Nanobody variants against a putative bacterial exonuclease

Our target is a putative exonuclease from bacteria: MTVITGHAVAIDFETANEARTSACSIGVAWIENGRVTATEEHLIRPRELRFNSFNSAIHGIRAEDVAGAPEFPEVWAALRERVQGRLILAHNAAFDLSVLRHTLTDYGLDWPACDYLCTVVLARRAWPTLTGHRLNHLADFLGIALDHHRAGSDAEACGRIALAATQEMGLRGFGEIEGTGISLGRIAPGGYSPCKGGKGRGKAPPRRPRVVA

Our starting binder is a nanobody, numbered sequentially along its chain: QVQLVESGGGLVQPGGSLRLSCVASGFIFSNDEYDISGWFRQAPGKEREGLSLIEGGGSGGTSYSDSVKGRFTISRDNAKNTVYLQMNSLKPEDTAVYYCARGRSYSYSGLVDAYWGQGTQVTVSS

The predicted pose of the binder on its target:
């Protein structure tokens, strides 16, 4: 049987400092028909050019690297139409979606209308016996190469992890994920609800939009 | 409530060593790979800078800034809720207030929901 699917977009933000409005890069991986078809990397100049040395030590981006880069509205204008309505994938998605929401709100821009899935949640369901589910642990486990100097590499790894997890679980694609008990998250103008991985002993909680100031 | 308390600072000669401790209390400690502790410092008139991170969990992965790599070693003892910084080959430019921080980091993006200690002074001088 030829099985399809997984139309999605994986995203990965890097931040300059502790503020959720401090995005300094975004990696994007496009997923069509069960495979990553393209990746993009965009440096972003945060409105406040303040870099925490801890963050720079983690991702390698410093203030001078983004001083000439576009701010988020220009970067987002190149992405938003293609993201709208797609399933967003992110590894630890609560973080990346918080960065997206706060940054869009800070610039007075509308949020996209998308379902989203945390690939940590998915990977824990697919490989419950692994001792860790961080991006690099899963990439090593699956034989996926990571290049820490490329934001698109992390987004690509996120997408490939999601595809591998759906295959491990015997799913035909992302459309069957909610049938496993995982609750997809939602982002939309005026609302946000979390992605949840397990019901413990009950039903998934009702979706409830969250507005962050 | 969550509280981080640093200790072990003091006056030391150049080339000397100190061991800092950071004891956490009132915090729900998952000790998984996303539970990150770190050491930072701030010299007079300068911005606070990050020195070292340590992950929870079995891997215990660590990282260091270039300014301290090879001289400082971070470690943790989960049973005591304590994170340590062993500082060797100290230089006058290491003089600063040293802070510990703890929080969660779910990606390579930085800390989320960090809590900070009040700091301990380290002075390196003849």
């Amino acid at each position: 049987m030829t099985v399809i699917t997984g139309h999605a977009v994986a995203i990965d933000f890097e931040t300059a400092n502790e503020a959720r409005t401090s995005a300094c890069s975004i990696g994007v991986a496009w997923i069509e028909n069960g495979r990553v078809t393209a990746t993009e990397e965009h440096l972003i100049r945060p409105r406040e050019l303040r870099f925490n040395s801890f963050n720079s030590a983690i991702h390698g981006i410093r203030a001078e690297d983004v001083a000439g880069a576009p701010e988020f509205p220009e970067v987002w204008a190149a992405l938003r139409e293609r993201v709208q309505g797609r399933l967003i994938l992110a590894h630890n998605a609560a973080f990346d979606l918080s960065v997206l929401r706060h940054t869009l709100t800070d610039y007075g821009l509308d949020w996209p209308a998308c379902d989203y899935l945390c690939t940590v949640v998915l990977a824990r369901r697919a490989w419950p016996t692994l001792t860790g589910h961080r991006l690099n642990h899963l990439a090593d486990f699956l034989g996926i190469a990571l290049d820490h100097h490329r934001a698109g590499s992390d987004a690509e790894a996120c997408g490939r992890i999601a595809l591998a997890a759906t295959q491990e679980m015997g799913l035909r694609g992302f459309g069957e994920i909610e049938g496993t008990g995982i609750s997809l998250g939602r982002i939309a103008p005026g609302g946000y609800s979390p992605c949840k991985g397990g019901k413990g002993r009950g039903k998934a909680p009702p979706r409830r939009p969250r507005v962050v100031a | 409530q969550v509280q981080l308390v640093e200790s072990g600072g003091g006056l030391v000669q150049p080339g000397g060593s100190l061991r800092l401790s950071c004891v956490a209390s009132g915090f729900i400690f998952s000790n998984d790979e996303y539970d990150i502790s770190g050491w930072f410092r701030q010299a007079p008139g300068k911005e606070r800078e990050g020195l070292s991170l340590i992950e929870g969990g079995g891997s215990g992965g660590t990282s260091y800034s270039d300014s301290v790599k090879g001289r400082f070693t971070i470690s943790r003892d989960n049973a005591k809720n304590t994170v340590y910084l062993q500082m060797n080959s100290l230089k006058p430019e290491d003089t600063a207030v040293y802070y510990c921080a703890r929080g969660r980091s779910y990606s390579y993006s930085g800390l989320v929901d960090a809590y900070w200690g009040q700091g301990t002074q380290v002075t390196v001088s003849s």

All the structures and binding effects here are computed rather than measured, and they may be mistaken.

For this binder, D35→A in CDR1 is predicted to help binding greatly. Neither residue holds a steady contact with the target, so the contacts offer no direct explanation. Elsewhere, though, binder I36 now rests on target I58, and binder E55 hydrogen-bonds to target N136. Perhaps removing the charge lets the loop settle differently. This variant becomes the parent, the design on which we build.

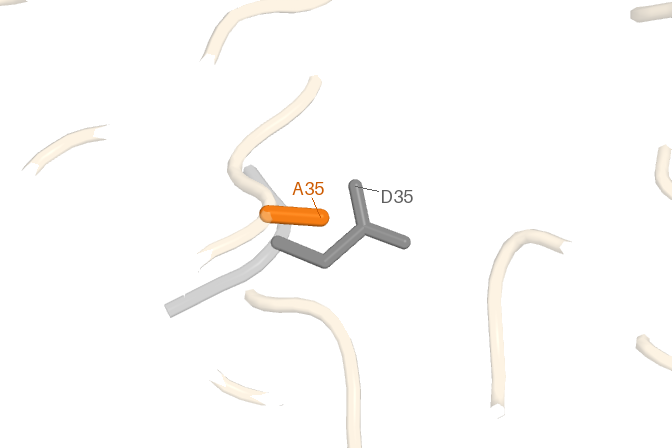
D35→A, with the old binder laid onto the new pose, the old side chain gray and the new one orange; target residues, otherwise blue, are too distant to appear. Here and below, any dashes link polar atoms that lie close in one sampled model; the text follows the consensus of the predictions, so the two can differ.

With L111→W in CDR3, the modelled complex is far looser than with the parent. Leucine lies against target F54 and I58. Tryptophan touches both and adds target N55, but binder I36 loses its contact with I58. The big ring may crowd this shared hydrophobic patch. We keep leucine.

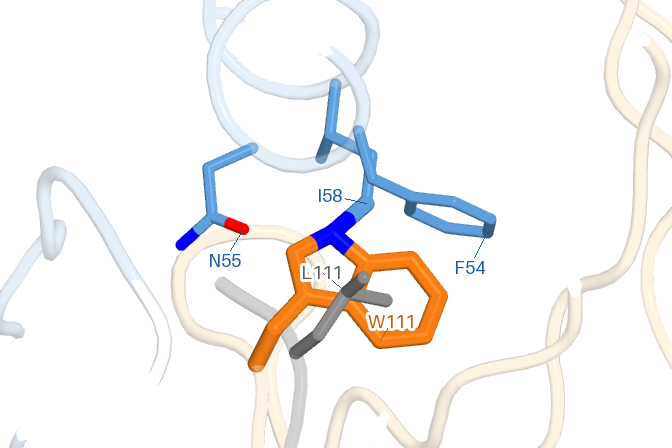
L111→W beside target F54, N55 and I58.

Now S109→I, also in CDR3: predicted binding deteriorates sharply. Serine hydrogen-bonds to the backbone of target F13, pairs its own backbone with target T15, and touches target F95. With isoleucine, the binder cannot be placed reliably, so we can only infer that a branched side chain without a hydroxyl fits badly. Serine stays.

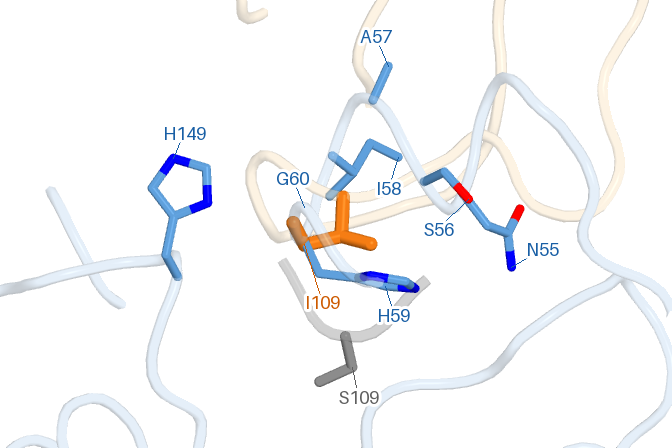
S109→I, laid onto the parent's pose, with target residues including N55, I58, H59 and H149.

The L53→I variant, in CDR2, is predicted to bind far worse than the parent. Leucine reaches target F54, A57 and I58, whereas isoleucine reaches only I58. The two are the same size, so shape probably matters: branching closer to the backbone seems to cover less of this helix. We stay with leucine.

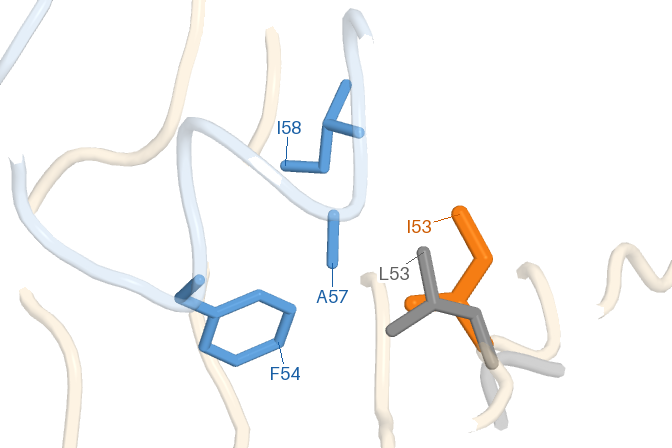
L53→I beside target F54, A57 and I58.

Compared with the parent, the binder carrying Y34→F in CDR1 shows a large gain in computed affinity. Tyrosine touches target N92 and R134. Phenylalanine leaves N92, nestles among target V120, R124, H133 and R134, and hydrogen-bonds to R134 through its backbone. Other contacts rearrange too: the backbone of binder A35 gains a bond to R134, while binder Y108 loses one to target N136. Without a hydroxyl to satisfy, the ring can presumably tuck in more closely. This is our new parent.

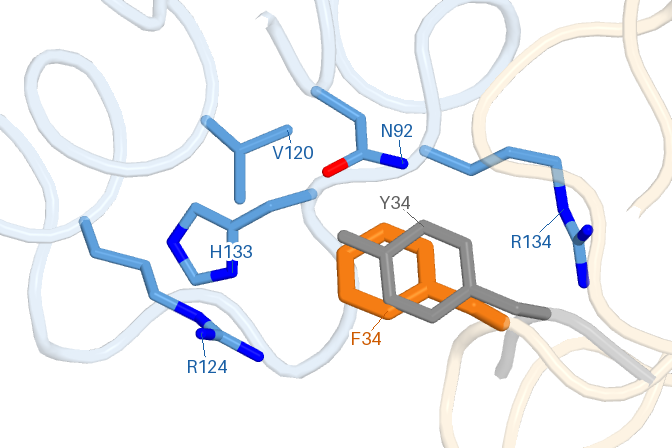
Y34→F among target N92, V120, R124, H133 and R134.

For this binder, G61→S in CDR2 is expected to be roughly binding-neutral. Neither residue makes a lasting contact with the target, which probably explains the indifference. We leave glycine in place.

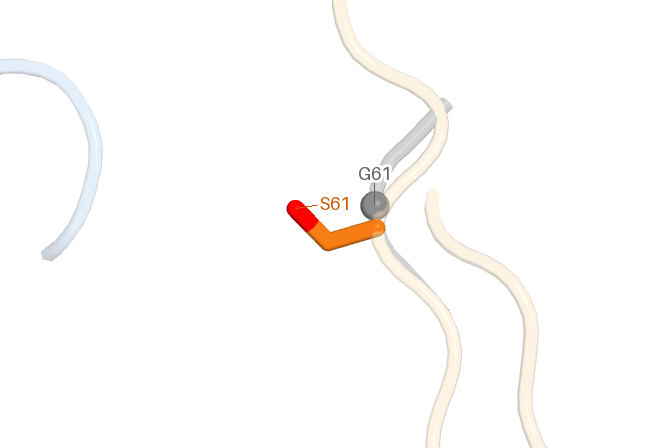
G61→S, with no target residue close enough to draw.

The complex bearing A114→V in CDR3 is predicted to be tighter than with the parent. Both residues touch target F54, and valine's extra methyl groups may fill the space beside that ring more fully. Meanwhile, binder I36 trades target I58 for R134, binder Y106 picks up target V120, and binder R48 loses a hydrogen bond to target S53. We carry valine forward.

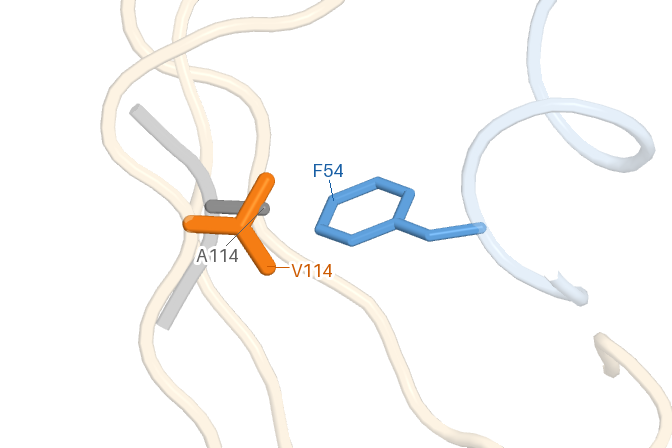
A114→V beside target F54.

Take S59→L in CDR2: predicted binding holds about steady. Serine hydrogen-bonds to target H137, while leucine leans against the same residue, and binder Y108 gains a contact with target N136. Packing appears to make up for the lost bond, but we retain serine.

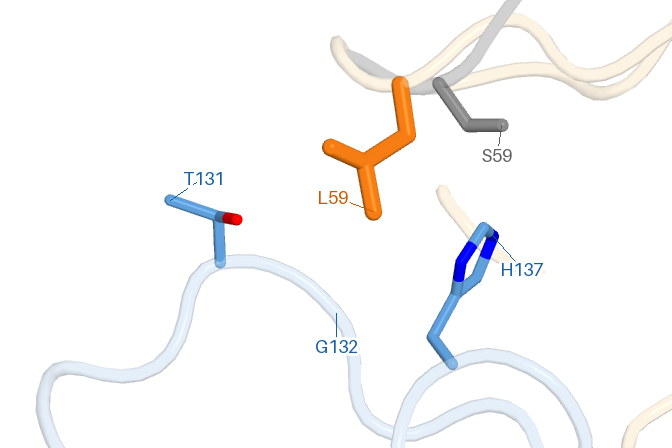
S59→L near target T131, G132 and H137.

The G103→Y variant, in CDR3, is computed to bind far worse than the parent. Glycine just grazes target F54. With tyrosine the binder shifts, and the new ring only brushes target E18. Binder F34 loses target R124, and binder A35 and I36 lose their contacts with target R134, although binder E33 gains some there. There is probably no room for the ring in the original arrangement. Glycine stays.

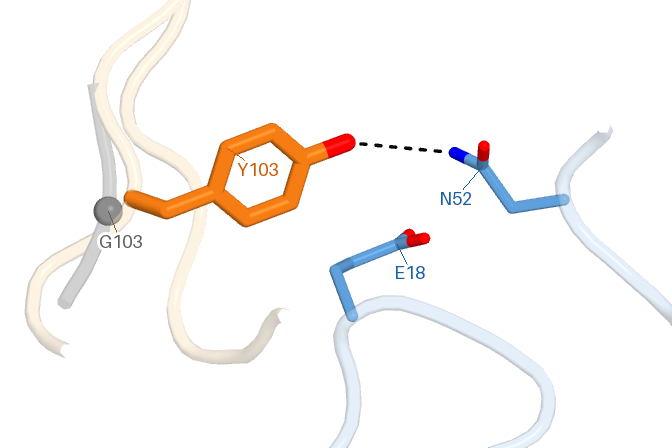
G103→Y, with the old binder laid onto the new pose, near target E18 and N52.

Relative to the parent, the binder carrying G103→D shows a large loss of predicted affinity. Where glycine sits at the edge of target F54, aspartate yields no trustworthy placement of the binder. Together with tyrosine, this suggests that the position needs glycine's small size or backbone freedom, and we keep it.

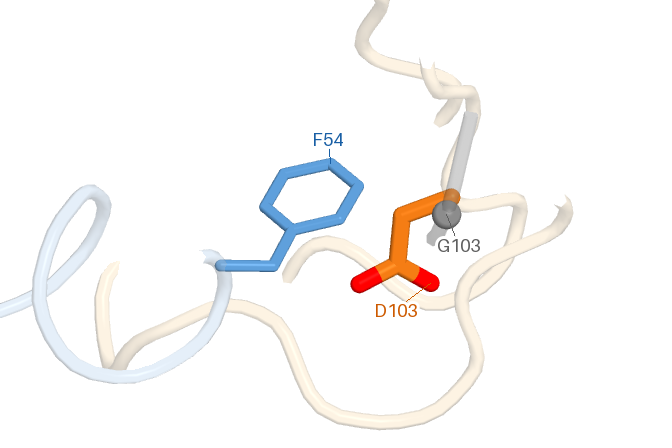
G103→D, laid onto the parent's pose, beside target F54.

For this binder, L111→F in CDR3 is predicted to hinder binding severely. Like leucine in the current parent, phenylalanine touches target F54, N55 and I58. However, binder L53 loses target F54 and A57, and binder F40 loses target S53. As with tryptophan, an aromatic ring seems to keep its own contacts at its neighbours' expense. The parent is unchanged.

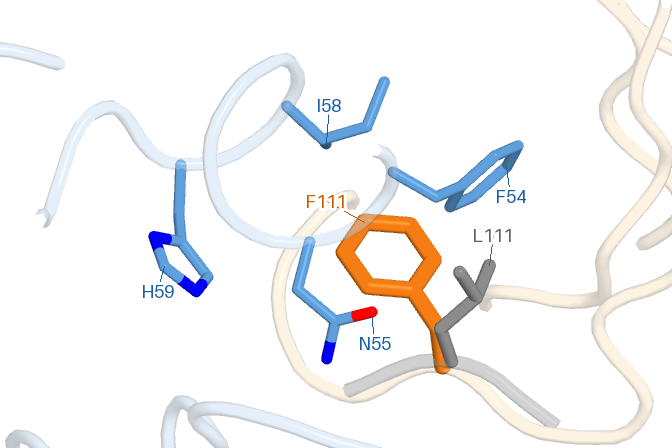
L111→F beside target F54, N55, I58 and H59.

With S105→G in CDR3, the complex is expected to be much looser than with the parent. The backbone hydrogen bond to target R134 survives, but binder I36 loses R134 and binder L111 loses target N55. The residue's own contact does not explain the drop, though serine may help hold the loop in shape. We keep serine.

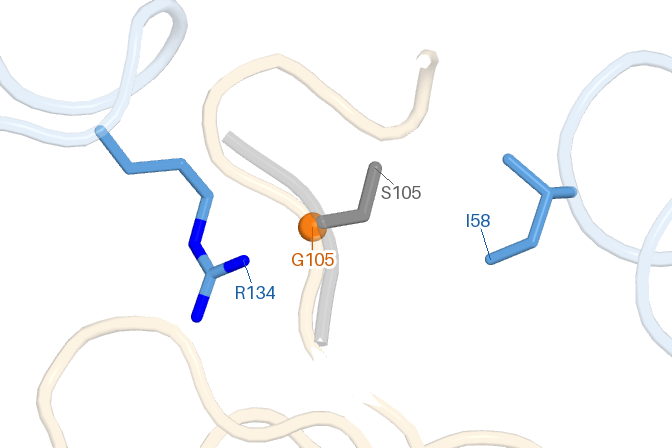
S105→G near target I58 and R134.

Consider F34→K in CDR1: modelled binding deteriorates steeply. Phenylalanine lies against target R124, H133 and R134, whereas lysine merely skims R134. Binder E55 and S59 also lose their hydrogen bonds to target H137. A flexible positive side chain is plausibly a poor substitute for a flat ring near these arginines. Phenylalanine remains.

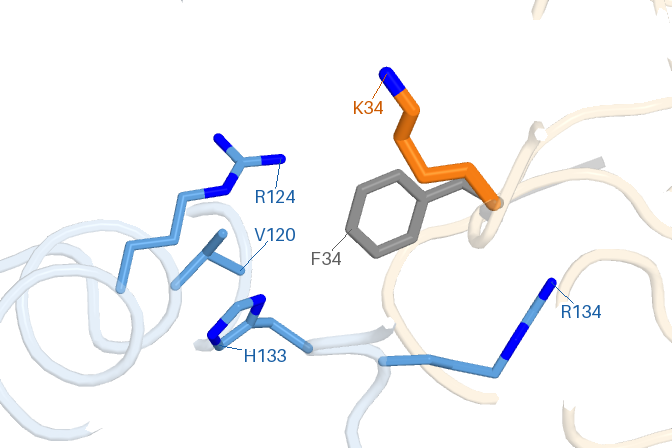
F34→K among target V120, R124, H133 and R134.

The Y108→P variant, in CDR3, is predicted to bind worse than the parent. Tyrosine spans target I58 and R134, while proline touches target H148 and D154 instead, and binder I36 loses R134. Proline probably cannot replace the ring's reach, and it may also constrain the loop. We keep tyrosine.

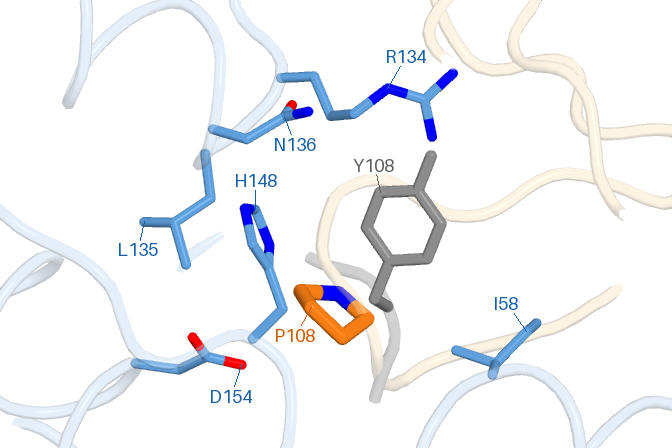
Y108→P with target residues including I58, R134, H148 and D154.

Compared with the parent, the binder carrying S105→Q in CDR3 shows a large loss of computed affinity. Serine bonds to target R134 through its backbone; glutamine also bonds to R134 and adds a contact with target I58. Despite some gains elsewhere, binder F34, I36 and E55 lose contacts with target R124, R134 and H137, respectively. Taken with glycine, this suggests that serine supports the loop without displacing its neighbours, so it stays.

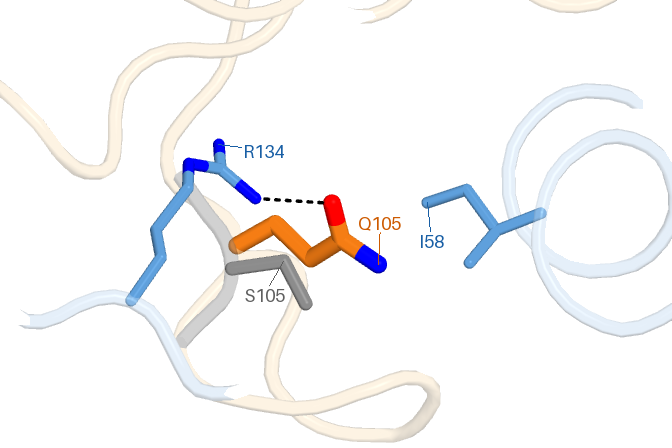
S105→Q near target I58 and R134.

Our best design carries Y34→F, D35→A and A114→V, and is predicted to bind far better than the start: QVQLVESGGGLVQPGGSLRLSCVASGFIFSNDEFAISGWFRQAPGKEREGLSLIEGGGSGGTSYSDSVKGRFTISRDNAKNTVYLQMNSLKPEDTAVYYCARGRSYSYSGLVDVYWGQGTQVTVSS

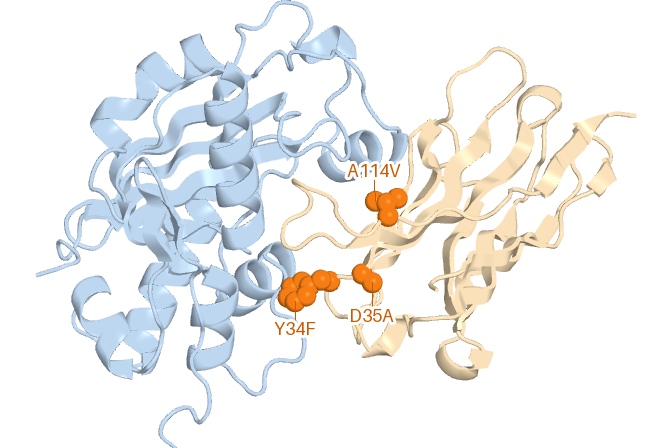
The whole final complex, with the target pale blue, the binder pale orange, and the side chains from Y34→F, D35→A and A114→V as orange spheres.

So what does this target want? Around target F54 and I58, the predictions favor closely fitted aliphatic side chains: leucine at binder positions 53 and 111 and valine at 114, alongside framework F40 and W116. Around target R124, H133 and R134, they favor phenylalanine at binder position 34, with alanine rather than aspartate next door. Binder E55 adds a salt bridge to R134, and binder Y108 links the two patches.

Within the binder's CDR3, the predictions favor glycine at 103 and serine at 105 and 109, the latter hydrogen-bonding to target D12 and T15 in the final complex. Binder positions 59 and 61 tolerate the mutations tried. What the predictions tell us to avoid is aromatic bulk at 111, isoleucine at 53 or 109, lysine at 34, proline at 108, and replacing the small residues that appear to shape CDR3.